# Fitting a nanobody to an HTH domain-containing protein

How does a binder cover greasy side chains while satisfying the charges beside them? This site on a helix-turn-helix (HTH) domain-containing protein poses that problem: its helices display valine and phenylalanine among acidic and basic residues.

Target sequence: MTPSERREAILKVLCQRRQDKIDNLAFEFGVSVRTIKNDIEELSLAYPIETVRGRYGGGVKVADGYYVGRNYLKPKQQELLKKLQSTLQGDDLEVMNSILRDFAL

Starting nanobody: QVQLVESGGGLVQPRGSLRLSCAASGFISDFARVSWYRQAPGKEREMVSTISLFIGRTNYSDSVKGRFTISRDNAKNTVYLHMNSLKPEDTAVYYCNAGDFEDDPWGQGTQVTVSS

In silico complex, binder last:
């Protein structure tokens, strides 16, 4: 498995699992922990992937709502929603903000 | 979401064999990693073997490499650990887990005892 193929596989499995431990990914892929850390660094340049610090070693997660192949707002849809956003207040504005946060690129 | 139940443990003589089962209540996802762990009395739980369903790879700790084999059944709801050439140091409670975060509960495990 090439480094590029391994990084693509890591992204795909994280989008399904949502988070994982770096030590366990290293064991699964049959590579060193440093190799997985480098892969995560490379992926984080282009994808919303975060390291998670905590007890029992380091982890990695994908931003809430991000999925490979998720349908995001098309440019015209996003433009319309941003235009309408300026007319909203209160709870409606809060819901619109969440829609744009989850589905706008 | 899928519950996993370990079984197949028992008392065995040195150099004997056992097959452990990790049975799921439903289909195990093709994106899953299923791992066997073990914990001997007074020791920390350690990873023994993993099967990566998405990558199609298996891996083993150095202590069991060449003696243990991990596999999945055709119905995709059970993972096996075939243990050969068993040693007294393999005595432990064996656990399987499809999720690797602390939030996933461990089952009761299955006891493997290799007589000395």
């Amino acid at each position: 498995m090439t480094p590029s193929e391994r990084r693509e596989a890591i992204l795909k499995v994280l989008c399904q699992r949502r988070q994982d431990k770096i030590d366990n990914l290293a064991f699964e892929f049959g590579v060193s922990v440093r190799t997985i850390k480098n892969d995560i660094e490379e992926l984080s340049l282009a994808y919303p992937i975060e390291t998670v610090r905590g007890r029992y070693g380091g982890g990695v997660k994908v931003a809430d709502g991000y999925y490979v192949g998720r349908n995001y707002l098309k440019p015209k849809q996003q433009e319309l929603l941003k235009k309408l956003q300026s007319t909203l207040q209160g709870d409606d504005l809060e819901v619109m903000n969440s829609i744009l946060r989850d589905f706008a690129l | 979401q899928v519950q996993l139940v370990e079984s197949g443990g028992g008392l065995v003589q040195p150099r004997g064999s056992l097959r452990l089962s990790c049975a799921a209540s439903g289909f195990i996802s093709d994106f899953a990693r299923v791992s066997w762990y073990r914990q001997a009395p007074g020791k920390e739980r350690e990873m023994v073997s993993t099967i990566s369903l998405f990558i199609g790879r298996t891996n083993y700790s150095d202590s069991v490499k060449g003696r243990f084999t991990i596999s999945r059944d055709n119905a995709k709801n059970t993972v096996y650990l075939h243990m050969n050439s068993l040693k007294p140091e393999d005595t432990a409670v064996y656990y399987c887990n499809a999720g690797d975060f602390e939030d996933d509960p461990w089952g009761q495990g299955t006891q493997v005892t290799v007589s000395s």

Every structure and outcome here comes from computation rather than measurement. Residues are numbered sequentially along each chain, not by an antibody scheme. All mutations are in the binder, and each trial modifies the running best, initially the starting nanobody.

## Trial 1: p.Arg33Val + p.Asp100Glu

Problem: Binder Arg33, in CDR1, forms salt bridges with target Asp20 and Glu28. Binder Asp100, in CDR3, hydrogen-bonds to target Asn24. What do these mutations do to the interaction?

Solution: They are predicted to loosen it, and no reliable pose emerges. Valine cannot form the salt bridges, a likely cause, though the longer glutamate may contribute.

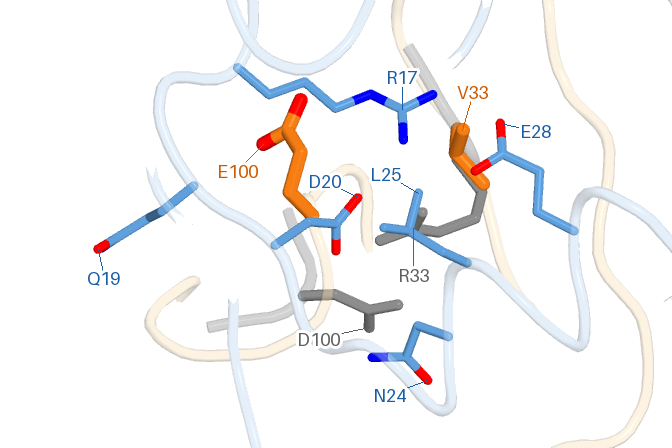
p.Arg33Val + p.Asp100Glu overlaid on the earlier pose near target Asp20, Asn24 and Glu28, with old side chains gray, new ones orange and target residues blue. The close-ups each come from a single predicted structure, whose polar contacts are dashed; the description keeps to bonds found in a majority of the models.

## Trial 2: p.Phe31Asn + p.Ala32Gln + p.Asn59Val

Problem: In CDR1, Phe31 rests against target Val13 and Gln16, and Ala32 grazes target Arg17. CDR2's Asn59 hydrogen-bonds to target Phe27's backbone. Would these mutations hurt binding?

Solution: Yes, they are predicted to hurt, leaving the pose uncertain. Losing both aromatic packing and a hydrogen bond could explain it.

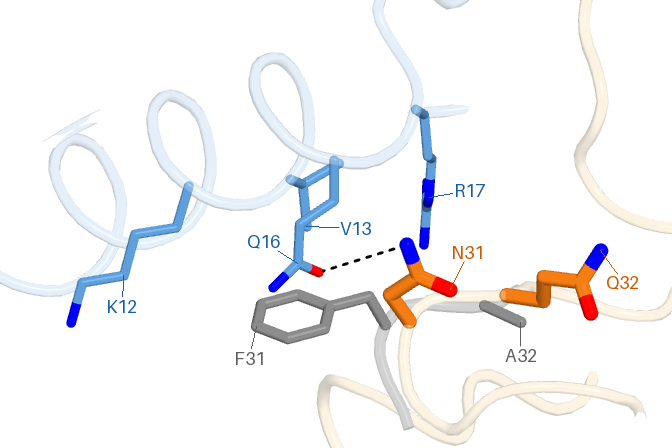
p.Phe31Asn + p.Ala32Gln beside target Val13, Gln16 and Arg17.

## Trial 3: p.Phe31Tyr + p.Arg57Leu

Problem: Binder Phe31 meets target Val13 and Gln16, while CDR2's Arg57 only brushes target Glu28, Phe29 and Gly30. Does this variant hold on differently?

Solution: Yes, it is predicted to hold far better and becomes the running best. Binder Tyr31 keeps the old contacts, and Leu57 settles against target Phe29. Leucine plausibly suits that nonpolar ring better than arginine, though neither mutation is tested alone.

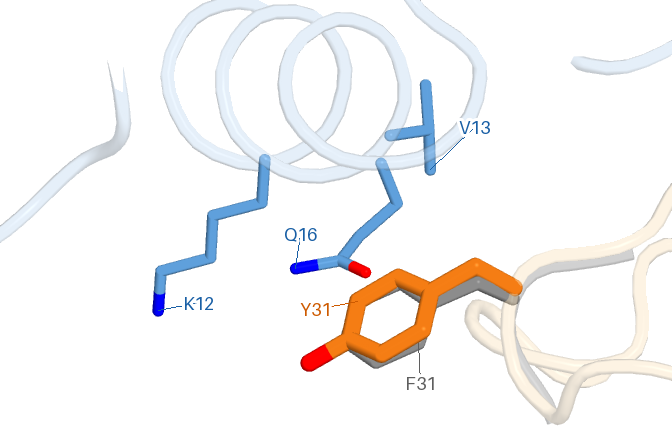
p.Phe31Tyr beside target Lys12, Val13 and Gln16.

## Trial 4: p.Ile55Phe + p.Asp100Phe

Problem: CDR2's Ile55 leans on target Phe29, and binder Asp100 now skims target Arg17, Gln19 and Asp20. How does the interaction respond?

Solution: The modelled interaction loosens. Binder Phe55 contacts target Ala9 and Val13 instead, while binder Phe54 loses target Val13, suggesting that the rings compete for space. Binder Phe100 makes little contact.

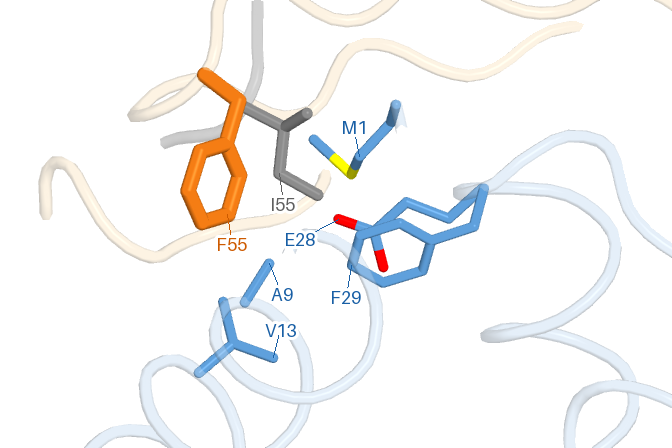
p.Ile55Phe among target Ala9, Val13 and Phe29.

## Trial 5: p.Ser52Glu + p.Ile55Val + p.Phe101Pro

Problem: In CDR2, Ser52 hydrogen-bonds to target Glu28 and Ile55 touches target Phe29. CDR3's Phe101 covers a patch including target Gln19 through Lys21. Would binding suffer?

Solution: Yes, severely in the prediction, with no dependable pose. The new glutamate may repel target Glu28, and proline may distort CDR3.

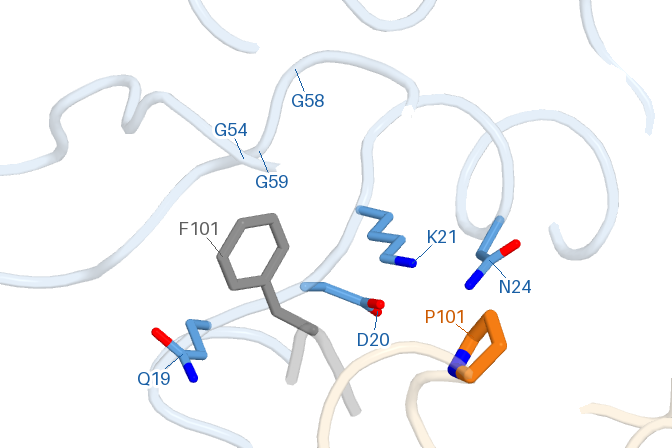
p.Phe101Pro overlaid on the earlier pose near target Gln19, Asp20 and Lys21.

## Trial 6: p.Ile55Trp + p.Phe101Trp

Problem: Binder Ile55 contacts target Phe29, and binder Phe101 lies across target Gln19 through Lys21. Do tryptophans change the hold?

Solution: Yes, the predicted hold weakens. Binder Trp101 keeps the same partners, but Trp55 moves to target Ala9 and Lys12. Binder Tyr31 and Phe54 both lose target Val13, again suggesting crowding.

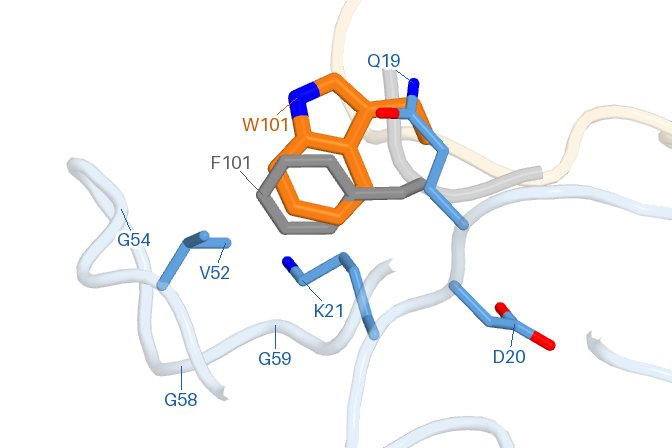
p.Phe101Trp beside target Gln19, Lys21 and Val52.

## Trial 7: p.Tyr31Ile + p.Ala32Gly + p.Asn59Phe

Problem: Binder Tyr31 and Ala32 lie along target Val13, Gln16 and Arg17. Binder Asn59 touches target Phe27 and hydrogen-bonds to target Glu28's backbone. What happens to the interaction?

Solution: It is predicted to loosen greatly, and the binder cannot be placed reliably. Phenylalanine cannot supply that hydrogen bond, and glycine may make CDR1 too flexible.

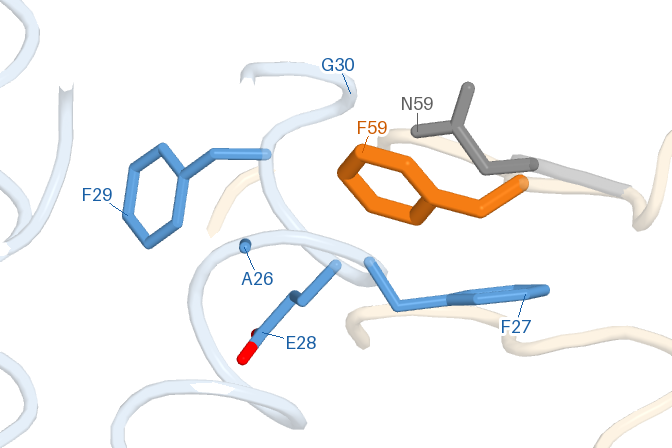
p.Asn59Phe overlaid on the earlier pose near target Phe27 and Glu28.

## Trial 8: p.Phe27Thr + p.Ile55Val

Problem: The binder's own Phe27, in CDR1, has no lasting target contact, while its Ile55 meets target Phe29. Would smaller residues hurt?

Solution: No, they are predicted to help, and this becomes the running best. Binder Val55 keeps target Phe29, and binder Thr27 stays off the interface. The contacts do not explain the gain.

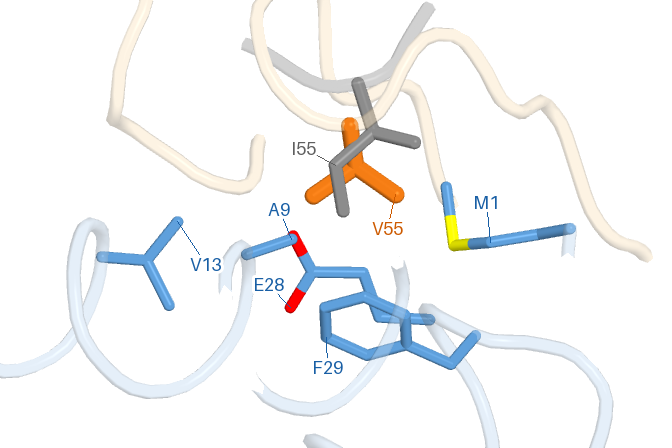
p.Ile55Val beside target Val13, Glu28 and Phe29.

## Trial 9: p.Ala32Ser + p.Asp100Asn + p.Asp104Glu

Problem: Binder Ala32 grazes target Arg17. In CDR3, Asp100 sits near the similarly charged target Asp20, and Asp104 has no stable partner. Does the hold change?

Solution: Yes, the computed hold is far weaker, with no trustworthy pose. The old contacts offer no clear reason, although binder position 32 may tolerate a polar group poorly.

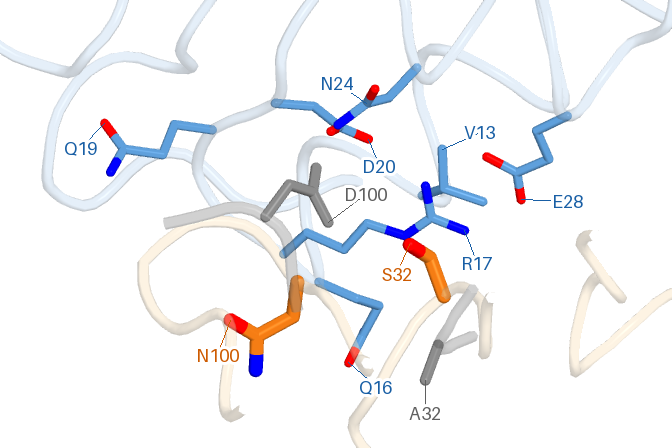
p.Asp100Asn + p.Ala32Ser overlaid on the earlier pose near target Arg17 and Asp20.

## Trial 10: p.Phe54Gly + p.Val55Ile + p.Asn59Tyr

Problem: In CDR2, Phe54 covers target Ala9, Lys12 and Val13. Binder Val55 meets target Phe29, and binder Asn59 bonds to target Glu28's backbone. What is the effect on the interaction?

Solution: It loosens sharply in the model, and the pose is unresolved. Removing the ring probably sacrifices hydrophobic packing, while tyrosine may not fit asparagine's place.

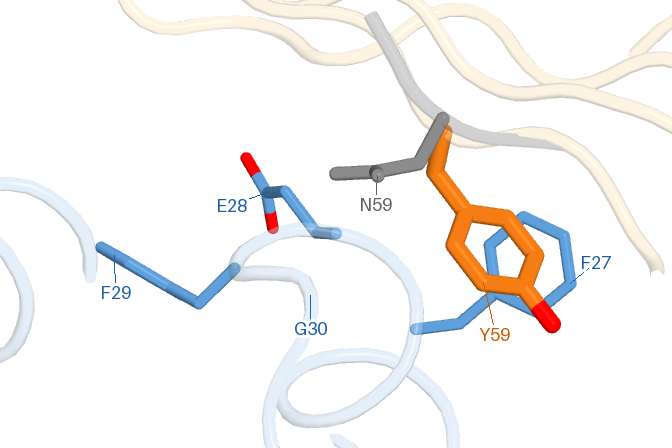
p.Asn59Tyr overlaid on the earlier pose near target Phe27 and Glu28.

## Trial 11: p.Gly56Asn + p.Glu102Asp

Problem: CDR2's Gly56 makes no persistent contact. CDR3's Glu102 touches target Lys21 and Tyr56 and hydrogen-bonds to target Gly57's backbone. Would these mutations hurt?

Solution: No, little effect is predicted, and the running best stays. Neither new residue holds a contact, suggesting that the glutamate's contacts contribute little.

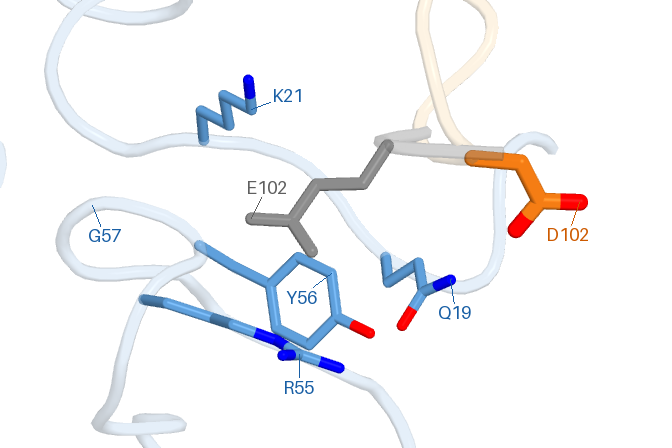
p.Glu102Asp near target Lys21, Tyr56 and Gly57.

## Trial 12: p.Arg33Trp + p.Ser52Gly + p.Leu57Gly

Problem: Binder Arg33 and Ser52 both engage target Glu28, and binder Leu57 rests on target Phe29. Does this variant grip differently?

Solution: Yes, its predicted grip is far poorer, without a credible pose. Losing salt bridges, a hydrogen bond and nonpolar packing together probably accounts for it.

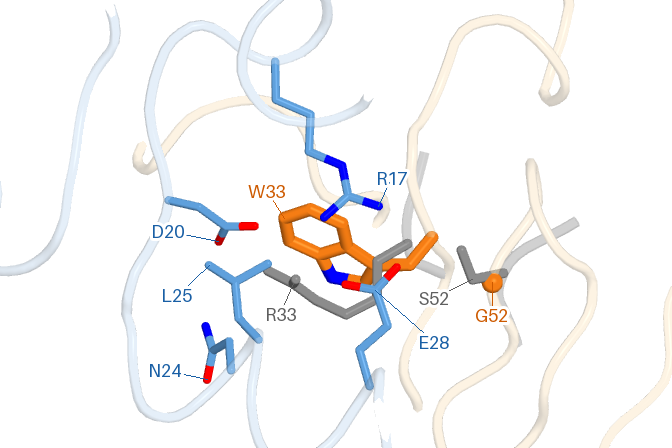
p.Arg33Trp + p.Ser52Gly overlaid on the earlier pose near target Asp20 and Glu28.

## Trial 13: p.Arg33Ser + p.Val55Ala

Problem: Binder Arg33 bridges target Asp20 and Glu28, and binder Val55 touches target Phe29. What does shortening both do?

Solution: It greatly loosens the predicted interaction, leaving placement uncertain. Serine lacks arginine's reach and charge, and alanine may fall short of the target's ring.

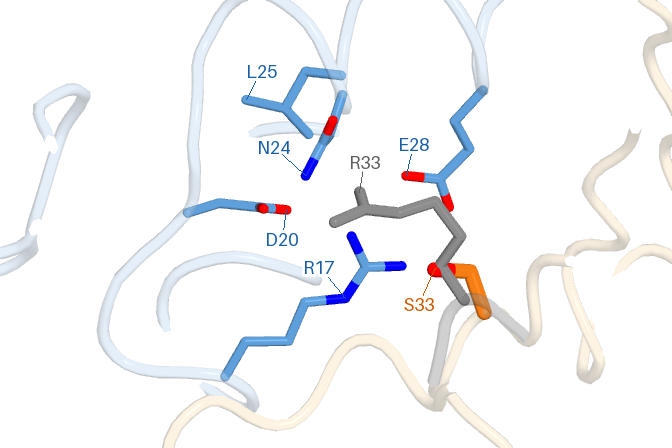
p.Arg33Ser overlaid on the earlier pose near target Asp20, Asn24 and Glu28.

## Trial 14: p.Ala32Ser + p.Asp100Gly + p.Asp104Glu

Problem: Binder Ala32 brushes target Arg17, binder Asp100 lies near target Asp20, and binder Asp104 lacks a regular partner. Would binding suffer?

Solution: Yes, it is predicted to suffer badly. In a shifted pose, binder Ser32 hydrogen-bonds to target Asp20 and Asn24, binder Glu104 pairs with target Lys21, and binder Gly100 makes scant contact. Binder Tyr31 loses its packing, which the new polar bonds apparently cannot offset.

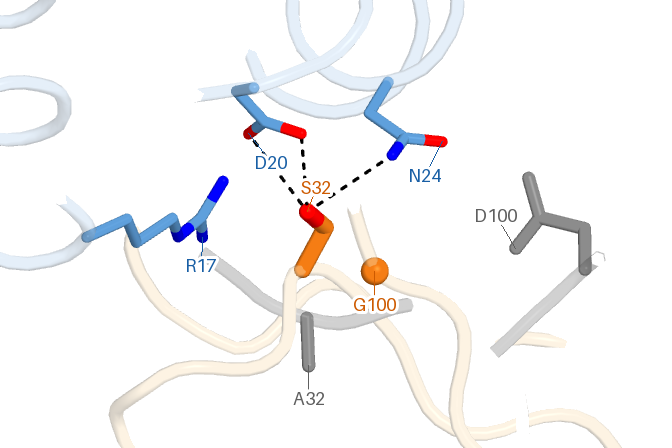
p.Ala32Ser + p.Asp100Gly near target Arg17, Asp20 and Asn24, with the old binder overlaid on the new pose.

## Trial 15: p.Ser52Arg + p.Asn59Thr

Problem: Binder Ser52 hydrogen-bonds to target Glu28, and binder Asn59 to that residue's backbone. Does the hold differ after the swap?

Solution: Yes, it is expected to be far weaker, and no convincing pose appears. Despite its complementary charge, arginine may be too large here, and threonine may miss the backbone.

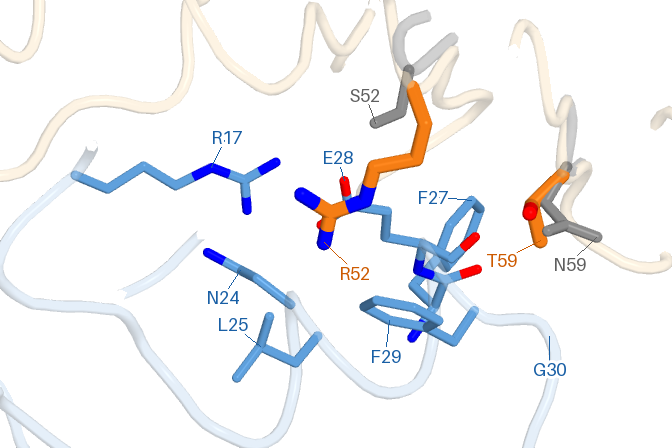
p.Ser52Arg + p.Asn59Thr overlaid on the earlier pose near target Phe27 and Glu28.

## Trial 16: p.Tyr31His + p.Arg33Val

Problem: Binder Tyr31 lies against target Val13 and Gln16, and binder Arg33 pairs with target Asp20 and Glu28. What becomes of the interaction?

Solution: It is predicted to loosen drastically, with no settled pose. The missing salt bridges are again suspects, though histidine may also pack less well.

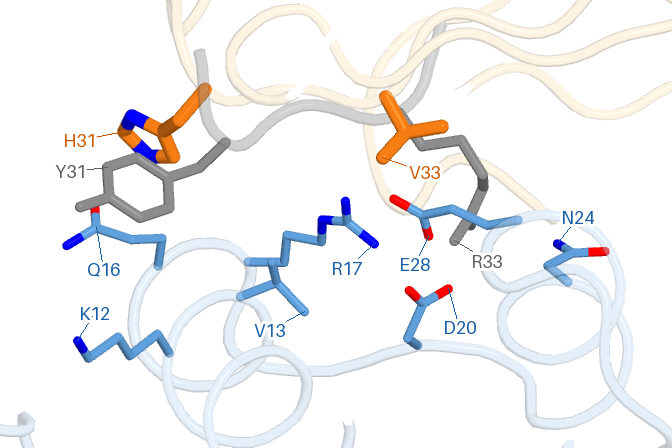
p.Arg33Val + p.Tyr31His overlaid on the earlier pose near target Gln16, Asp20 and Glu28.

## Trial 17: p.Leu57Met + p.Asp100Asn + p.Phe101Gly

Problem: Binder Leu57 contacts target Phe29. In CDR3, Asp100 neighbours target Asp20, and Phe101 now rests on target Gln19. Would these mutations hurt?

Solution: No, they are predicted to help, giving a new running best. Binder Met57 keeps target Phe29, binder Asn100 nestles against target Arg17 and Asp20, and binder Gly101 makes only glancing contact. Binder Glu102 gains a hydrogen bond to target Arg55's backbone. Relief of charge repulsion may contribute, but p.Asp100Asn also appears in trial 9's losing combination and cannot be credited alone.

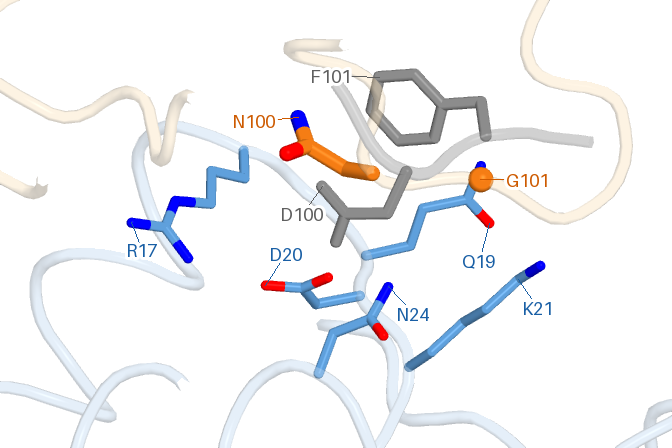
p.Asp100Asn + p.Phe101Gly beside target Arg17, Gln19 and Asp20.

## Trial 18: p.Tyr31Phe + p.Ala32Ser + p.Val55Ile

Problem: Binder Tyr31 touches target Gln16 and makes a backbone hydrogen bond to target Arg17, which binder Ala32 grazes. Binder Val55 meets target Phe29. Does the binder hold on differently?

Solution: Yes, its modelled hold is far worse. Binder Ser32 hydrogen-bonds to target Arg17, and binder Ile55 adds target Val13 and Glu28. However, binder Phe31 disengages and binder Asn100 loses its packing. Serine may disturb how CDR1 sits, consistent with trials 9 and 14.

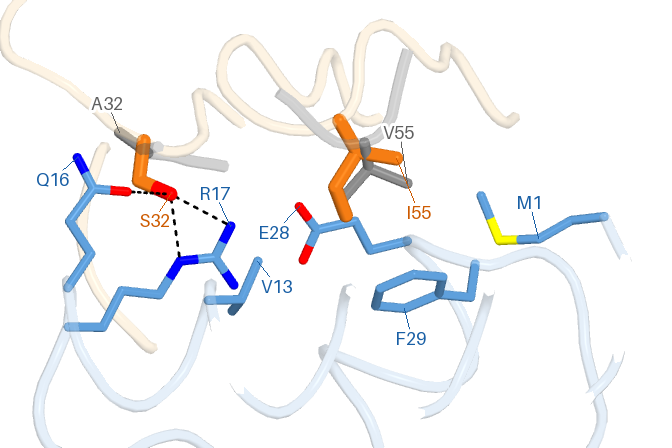
p.Val55Ile + p.Ala32Ser near target Val13, Arg17 and Phe29.

## The resulting design

The overall best comes from trial 17 and is predicted to bind far better than the start. It carries p.Phe27Thr + p.Phe31Tyr + p.Ile55Val + p.Arg57Met + p.Asp100Asn + p.Phe101Gly.

Final sequence: QVQLVESGGGLVQPRGSLRLSCAASGTISDYARVSWYRQAPGKEREMVSTISLFVGMTNYSDSVKGRFTISRDNAKNTVYLHMNSLKPEDTAVYYCNAGNGEDDPWGQGTQVTVSS

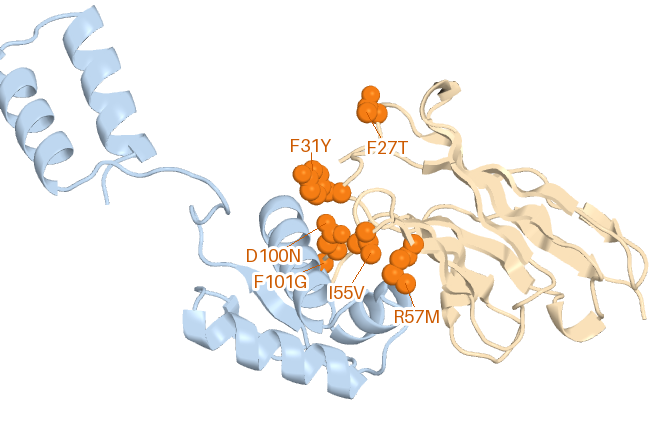
The whole final complex, with the target pale blue, the binder pale orange and side chains that differ from the start as orange spheres.

## What this target wants

Because mutations always come in groups, preferences at single positions are inferences. The predictions favor a polar core on the binder: Arg33 bridging target Asp20 and Glu28, a small Ser52 bonding to target Glu28, and Asn59 reaching the backbone of target Phe27 and Glu28. Framework Met47, Thr50 and Ser61 also contact target Phe27.

Around that core, they favor binder Tyr31 against target Gln16, binder Phe54 over target Ala9, Lys12 and Val13, and moderately sized nonpolar residues at binder positions 55 and 57 against target Phe29. CDR3 appears more forgiving, accepting neutral Asn100 beside target Asp20 together with Gly101.

The predictions disfavor variants that replace the polar core, change binder Ala32 or put an aromatic ring at binder position 55. Added hydrogen bonds do not appear to repay the loss of CDR1's packing.